# Side-chain swaps in a minibinder against PerC

The target was Protein PerC from Escherichia coli O111:H-: MEIRDKKAKYLEEKGFYRRAADRWAEIMVLLSSDAERKLAAQKRAFCINKSLRNNLQADNYSDIKQGVYKAYKKMGLVNEKIFRNYKEN

The starting design was a 68-residue minibinder with two helices: SEAEIEAALREFIRLANEYLALDKQFDEVDANSDVDEADKELDRLQKAMNRQYAKVNRQIAKIERLMQ

Predicted structure:
């Protein structure tokens, strides 16, 4: 038994494994058979594993969003120091 | 210097937001187009995202050096 999807295949072939995993999750919701859902879940897990193995090309979106948040926190600390120095002068 | 660190953090945020905008454009093209019709644009966006991610990584390394 094999489950196929044109968009998931395209995304996997291009190396867009985060998006391919998301596509398999969408497909799982549409399937009526437990056997078919299990196969789709295995394909999703394969794509997740592929995205994690390639750290330089892994899911950069989550890492970048977290980085922006951390940068804002650090700037708050830096701005606080600048304000203190100005006030003391 | 604290001013140099702040400037480097602001540049990181600018570069990172440009990356996130490209990621959003990719999702929009992918969601709204058949893959045969969008292949060229998705490939272009992938390459742009790879280039932008490299810029982000270089900026992170700069910040790390300034904070030593």
């Amino acid at each position: 038994m094999e489950i196929r999807d044109k968009k998931a295949k395209y995304l996997e072939e291009k190396g867009f494994y985060r998006r391919a995993a998301d596509r398999w999750a969408e497909i799982m919701v549409l399937l009526s058979s437990d056997a078919e859902r299990k196969l789709a879940a295995q394909k999703r897990a394969f794509c997740i594993n592929k995205s994690l193995r390639n750290n330089l090309q892994a899911d950069n979106y989550s890492d970048i969003k977290q980085g922006v948040y951390k940068a804002y926190k650090k700037m708050g600390l830096v701005n606080e120091k600048i304000f203190r120095n100005y006030k003391e002068n | 210097s604290e001013a140099e660190i702040e400037a480097a953090l602001r540049e990181f945020i600018r570069l990172a937001n440009e990356y996130l905008a490209l990621d959003k454009q990719f999702d929009e093209v992918d969601a709204n187009s058949d893959v045969d019709e969008a292949d060229k644009e998705l490939d272009r966006l992938q390459k742009a995202m790879n280039r932008q991610y490299a810029k982000v990584n270089r900026q992170i390394a700069k910040i790390e050096r300034l904070m030593q």

The site on PerC was mostly helical. One part presented Tyr10, Leu11 and Phe16 among the basic residues Lys6, Lys7, Lys14, Arg18 and Arg19. The other included Tyr61, Ile64, Val68, Ala71, Tyr72, Lys74 and Met75.

All structures, gains, losses and neutral results described here were computed, not measured. Each variant was built on and compared with the working design, the best sequence up to that point.

## L42M and Y53F

Together, L42M and Y53F were disfavored by the calculation and were dropped. These second-helix swaps made one side chain more flexible and removed a hydroxyl from the other. Neither the start nor the variant could be placed reliably on PerC, so contacts offered no explanation.

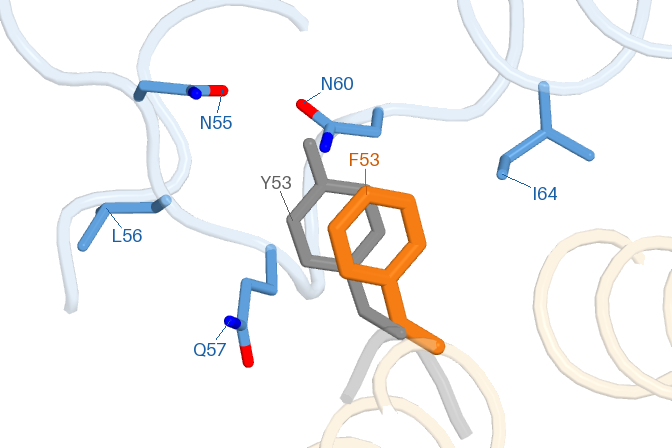
Y53F near target Gln57, Asn60 and Ile64, with the old side chain gray, the new one orange and target residues blue. In every panel, a dashed line is a polar contact in that particular model; a bond that most other predictions lack is treated as absent in the text.

## V35I

V35I left predicted binding about the same and was not kept. Isoleucine lengthened a branched, nonpolar side chain at the beginning of the second helix, but the binder's placement remained uncertain.

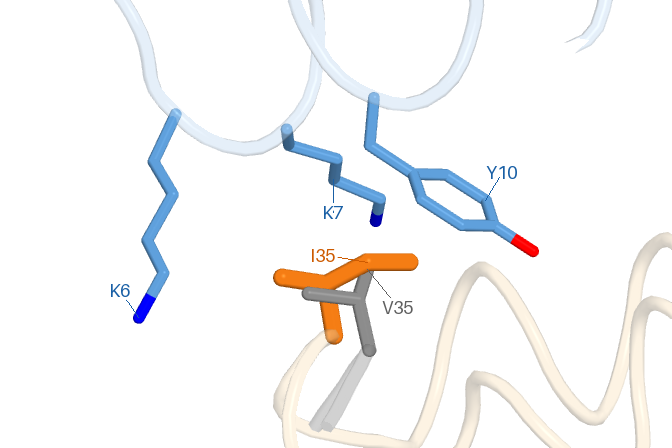
V35I beside target Lys6, Lys7 and Tyr10.

## Q46N and M49E

The pair Q46N and M49E gave a better predicted binder, which became the working design. A defined binding arrangement now emerged, in which Asn46 on the binder's second helix rested against target Phe16 and Glu49 formed a salt bridge with target Arg19. Placing a carboxylate beside arginine plausibly helped orient the binder, although neither swap was tested alone.

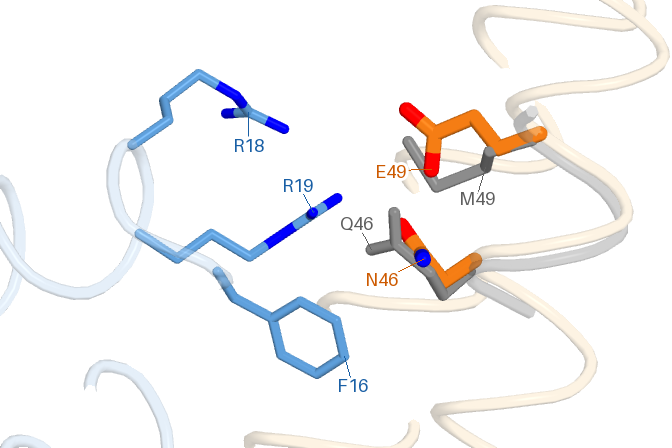
Q46N and M49E with target Phe16, Arg18 and Arg19.

## L9M and A31K

The calculation was indifferent to L9M with A31K, and the working design stood. On the binder's first helix, Leu9 had touched target Ala71, Lys74 and Met75, whereas methionine kept only the latter two. Position 31 merely grazed target Lys7 as either alanine or lysine. Contacts also shifted elsewhere, without a net benefit.

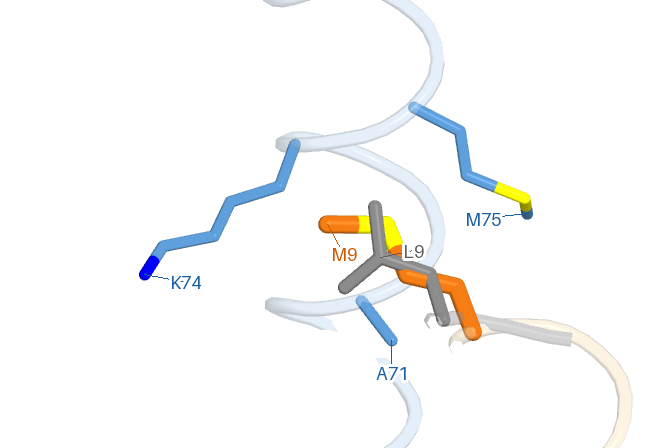
L9M beside target Ala71, Lys74 and Met75.

## L9K and V35G

Combining L9K with V35G was predicted to destabilize the complex, and both were discarded. Binder Leu9 had occupied the patch around target Met75, and Val35 had leaned on target Tyr10; the variant had no dependable placement. A positive charge near target Lys74 could have been responsible, as could glycine, which offers no side chain and tends to loosen helices.

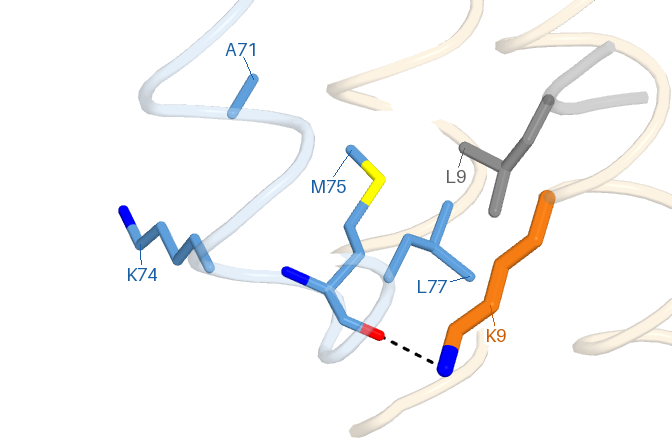
L9K near target Ala71, Lys74 and Met75.

## D39S

D39S alone made a poorer predicted binder, so aspartate stayed. From the binder's second helix, Asp39 had lain against target Tyr10, hydrogen-bonded to it and formed a salt bridge with target Lys14. With serine, the binding arrangement became uncertain. The shorter, uncharged side chain probably could not serve both partners.

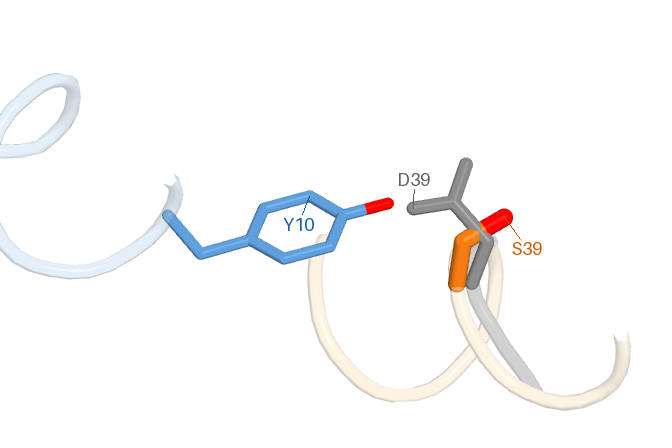
D39S near target Tyr10, with the old binder laid onto the new pose.

## I13D and D23V

The variant carrying I13D and D23V was predicted to bind more weakly and was set aside. On the binder's first helix, Ile13 had contacted target Ala71 and Tyr72, while Asp23 had paired with target Arg18 and Arg19 and touched Tyr61. The variant could not be positioned with confidence. It put charge on a nonpolar patch and removed charge beside arginines, and either change may have contributed.

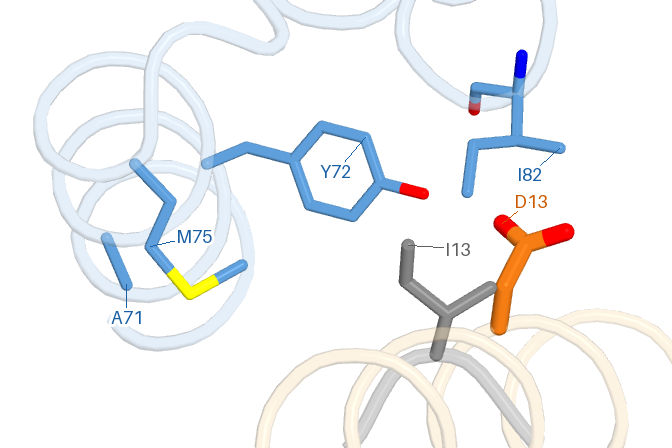
I13D near target Ala71, Tyr72, Met75 and Ile82.

## V35M and D43S

V35M with D43S had little predicted effect and was not carried forward. Binder Met35 reached target Lys6 and Lys7 as well as Tyr10, which valine had already touched. At binder position 43, serine replaced a salt bridge to target Lys14 with a hydrogen bond. Both swaps may have been tolerated, or their effects may have canceled.

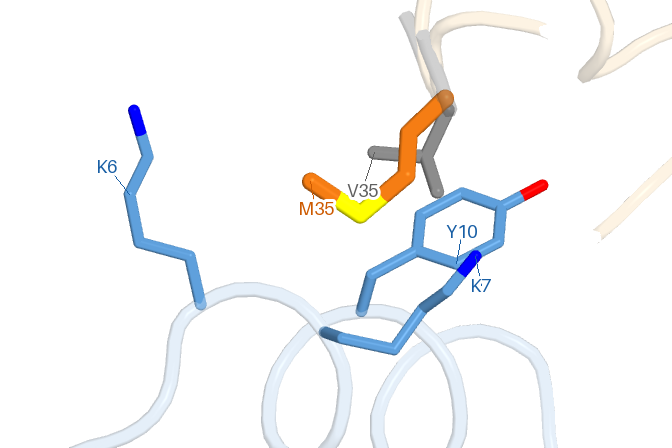
V35M with target Lys6, Lys7 and Tyr10.

## M67E

M67E was predicted to stabilize the complex and entered the working design. Near the binder's C-terminus, methionine had simply rested against target Lys74, whereas glutamate formed a salt bridge with it. Binder Glu2 also gained contact with target Ile82. Because this swap came alone, the gain belonged to it, most likely through the new charge pairing.

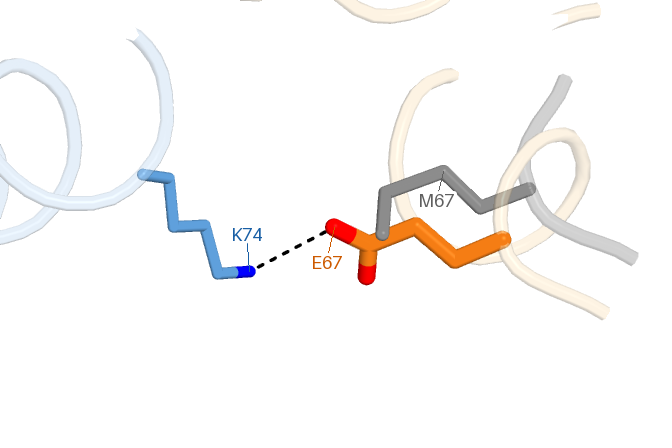
M67E beside target Lys74.

## Y53S and I60W

The calculation slightly favored Y53S with I60W, and both second-helix swaps were kept. Binder Tyr53 had lain against target Ile64, while serine only brushed that residue and target Asn60. Binder Ile60 had made no persistent contact, but the larger tryptophan reached target Lys74.

Elsewhere, binder Tyr19 gained contact with target Tyr61, including a hydrogen bond to its backbone, and some nonpolar contacts disappeared. This trade may explain the small gain, which could not be assigned to either swap.

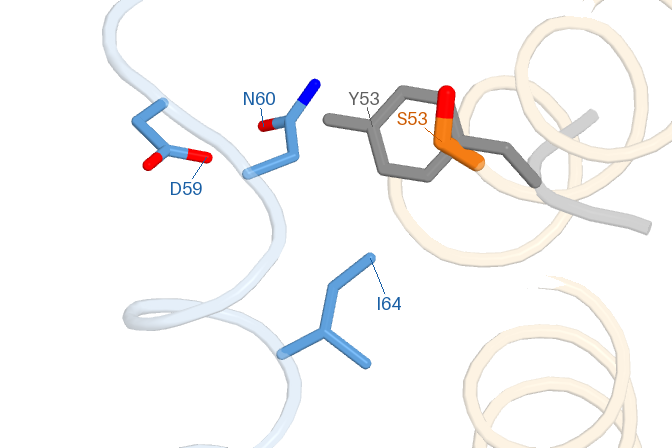
Y53S near target Asp59, Asn60 and Ile64.

## D43E

D43E was neutral in the calculation and was not adopted. Glutamate preserved the salt bridge to target Lys14 and also lay against that residue. The extra methylene group apparently offered little where aspartate already reached its partner.

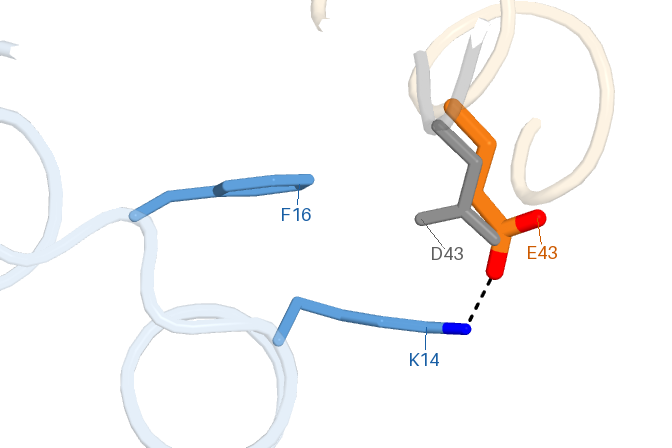
D43E with target Lys14 and Phe16.

## L9I

Predicted binding was essentially unchanged by L9I, so leucine remained. Both isomers contacted target Ala71, Lys74 and Met75. Together with the earlier methionine variant, this suggested that the patch accepted nonpolar side chains of several shapes.

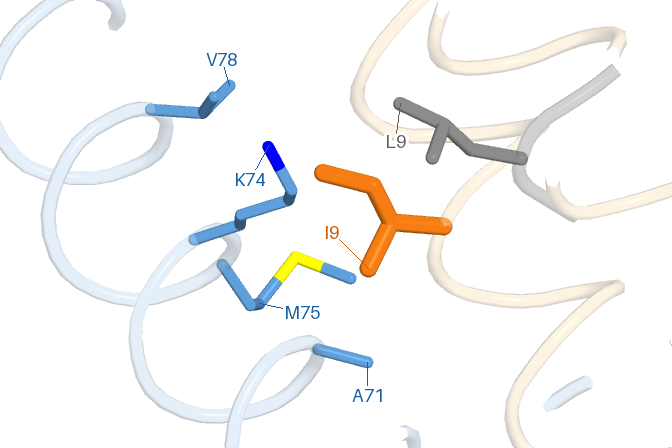
L9I beside target Ala71, Lys74, Met75 and Val78.

## L20F and L42M

L20F with L42M yielded a comparable predicted binder, and neither was retained. On the binder's first helix, Phe20 kept leucine's contacts with target Tyr61 and Lys65 and added Ile64. Binder Met42 met target Tyr10, as leucine had. Other contacts came and went, and the added bulk brought no evident advantage.

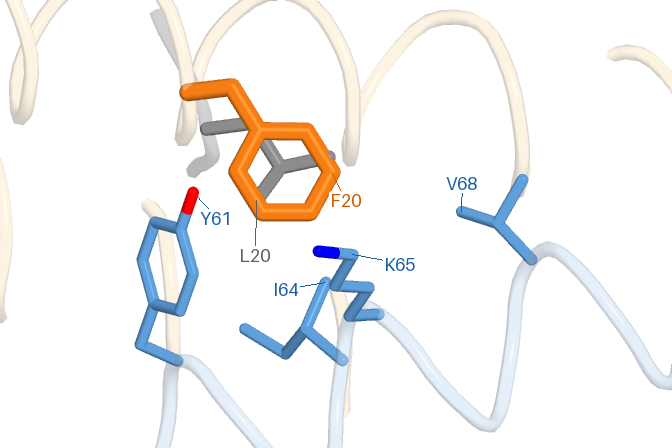
L20F near target Tyr61, Ile64, Lys65 and Val68.

## L20G and D23Q

L20G with D23Q was predicted to bind far more weakly and was rejected. Glycine removed the side chain that had met target Tyr61 and Lys65, and glutamine removed the charge that had paired with target Arg18 and Arg19. No reliable binding arrangement remained. Lost packing, a less stable helix and lost charge pairing were all possible causes.

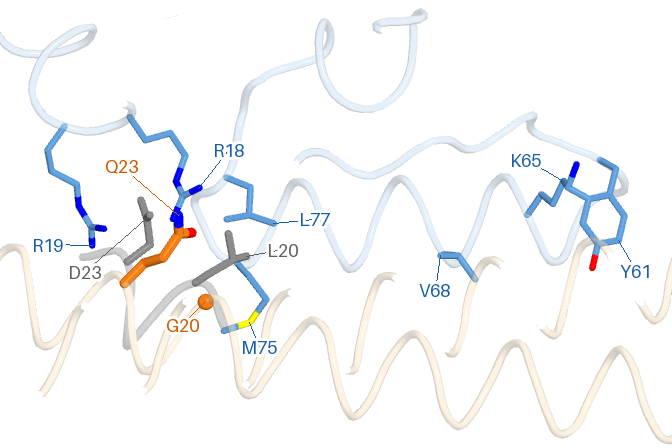
L20G and D23Q with target Arg18, Arg19, Tyr61 and Lys65.

## D30L

With D30L, the binder was predicted to bind more tightly, and this variant became the working design. Late in the binder's first helix, Asp30 had rested against target Lys7. Leucine preserved the backbone hydrogen bond to that lysine but settled against target Leu11, probably a better match for a nonpolar side chain.

Nearby, target Lys6 gained a salt bridge with binder Asp34 and contact with binder Val35. Binder Asp23 also added a backbone hydrogen bond to target Arg19.

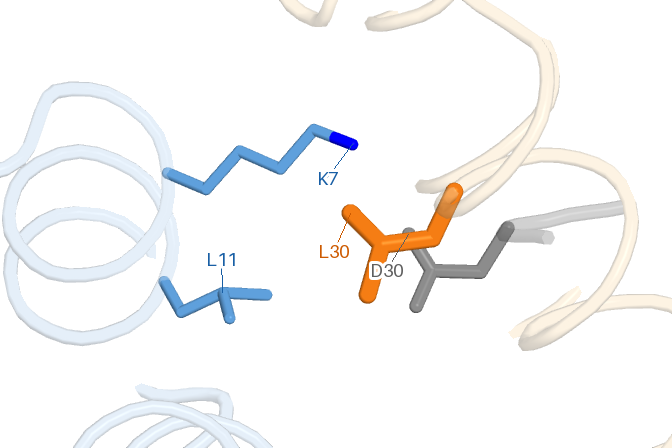
D30L beside target Lys7 and Leu11.

## D23Y and N57L

D23Y with N57L was neither favored nor disfavored by the calculation, and the working design stayed. Binder Tyr23 gave up aspartate's salt bridges but kept the backbone hydrogen bond to target Arg19, lay against target Arg19 and Tyr61, and hydrogen-bonded to target Asp22. On the second helix, binder Leu57 skimmed target Asn60, where asparagine had made no lasting contact. Tyrosine's new interactions may have compensated for the lost charge.

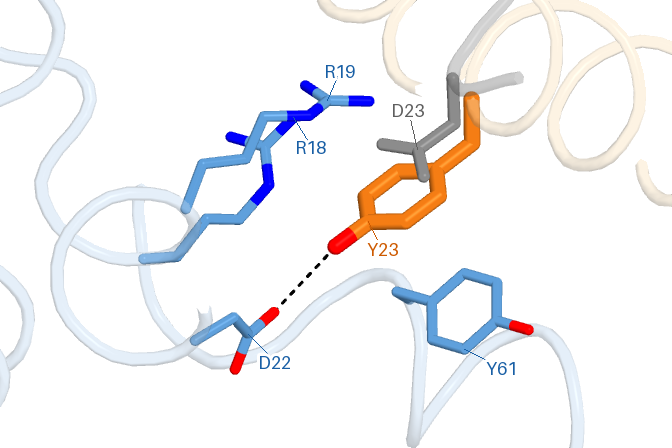
D23Y with target Arg18, Arg19, Asp22 and Tyr61.

## The final design

The best design overall carried D30L, Q46N, M49E, Y53S, I60W and M67E: SEAEIEAALREFIRLANEYLALDKQFDEVLANSDVDEADKELDRLNKAENRQSAKVNRQWAKIERLEQ

It was a far better predicted binder than the start, although confidence in its modelled interface was only moderate.

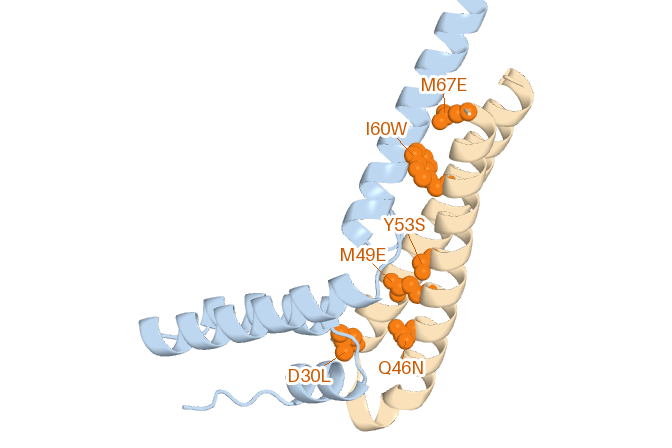
The final complex, with the target pale blue, the binder pale orange and side chains that differ from the start as orange spheres.

## What PerC wants from a binder

The predictions favored acidic side chains facing PerC's basic residues. The clearest cases were binder Asp39, at target Tyr10 and Lys14, and binder Glu67, at target Lys74. Binder Glu49, introduced with Asn46, joined Asp23 and Asp27 around target Arg19, while binder Asp34 and Asp36 paired with target Lys6. Not every salt bridge appeared essential, since paired variants tolerated binder Tyr23 or Ser43.

Nonpolar surfaces called for nonpolar partners: binder Leu30 at target Leu11, binder Leu9 and Ile13 around target Ala71, binder Tyr19 and Leu20 at target Tyr61, and binder Val35 and Leu42 at target Tyr10. Binder Trp60 lay against target Lys70, Ala71 and Lys74. Exchanging one nonpolar side chain for another at binder positions 9, 20, 35 or 42 brought no predicted gain.

The calculations argued against replacing binder Asp39 with serine. With less certainty, because these swaps came in pairs, they also disfavored charge at binder positions 9 and 13, glycine at 20 and 35, and valine or glutamine at 23.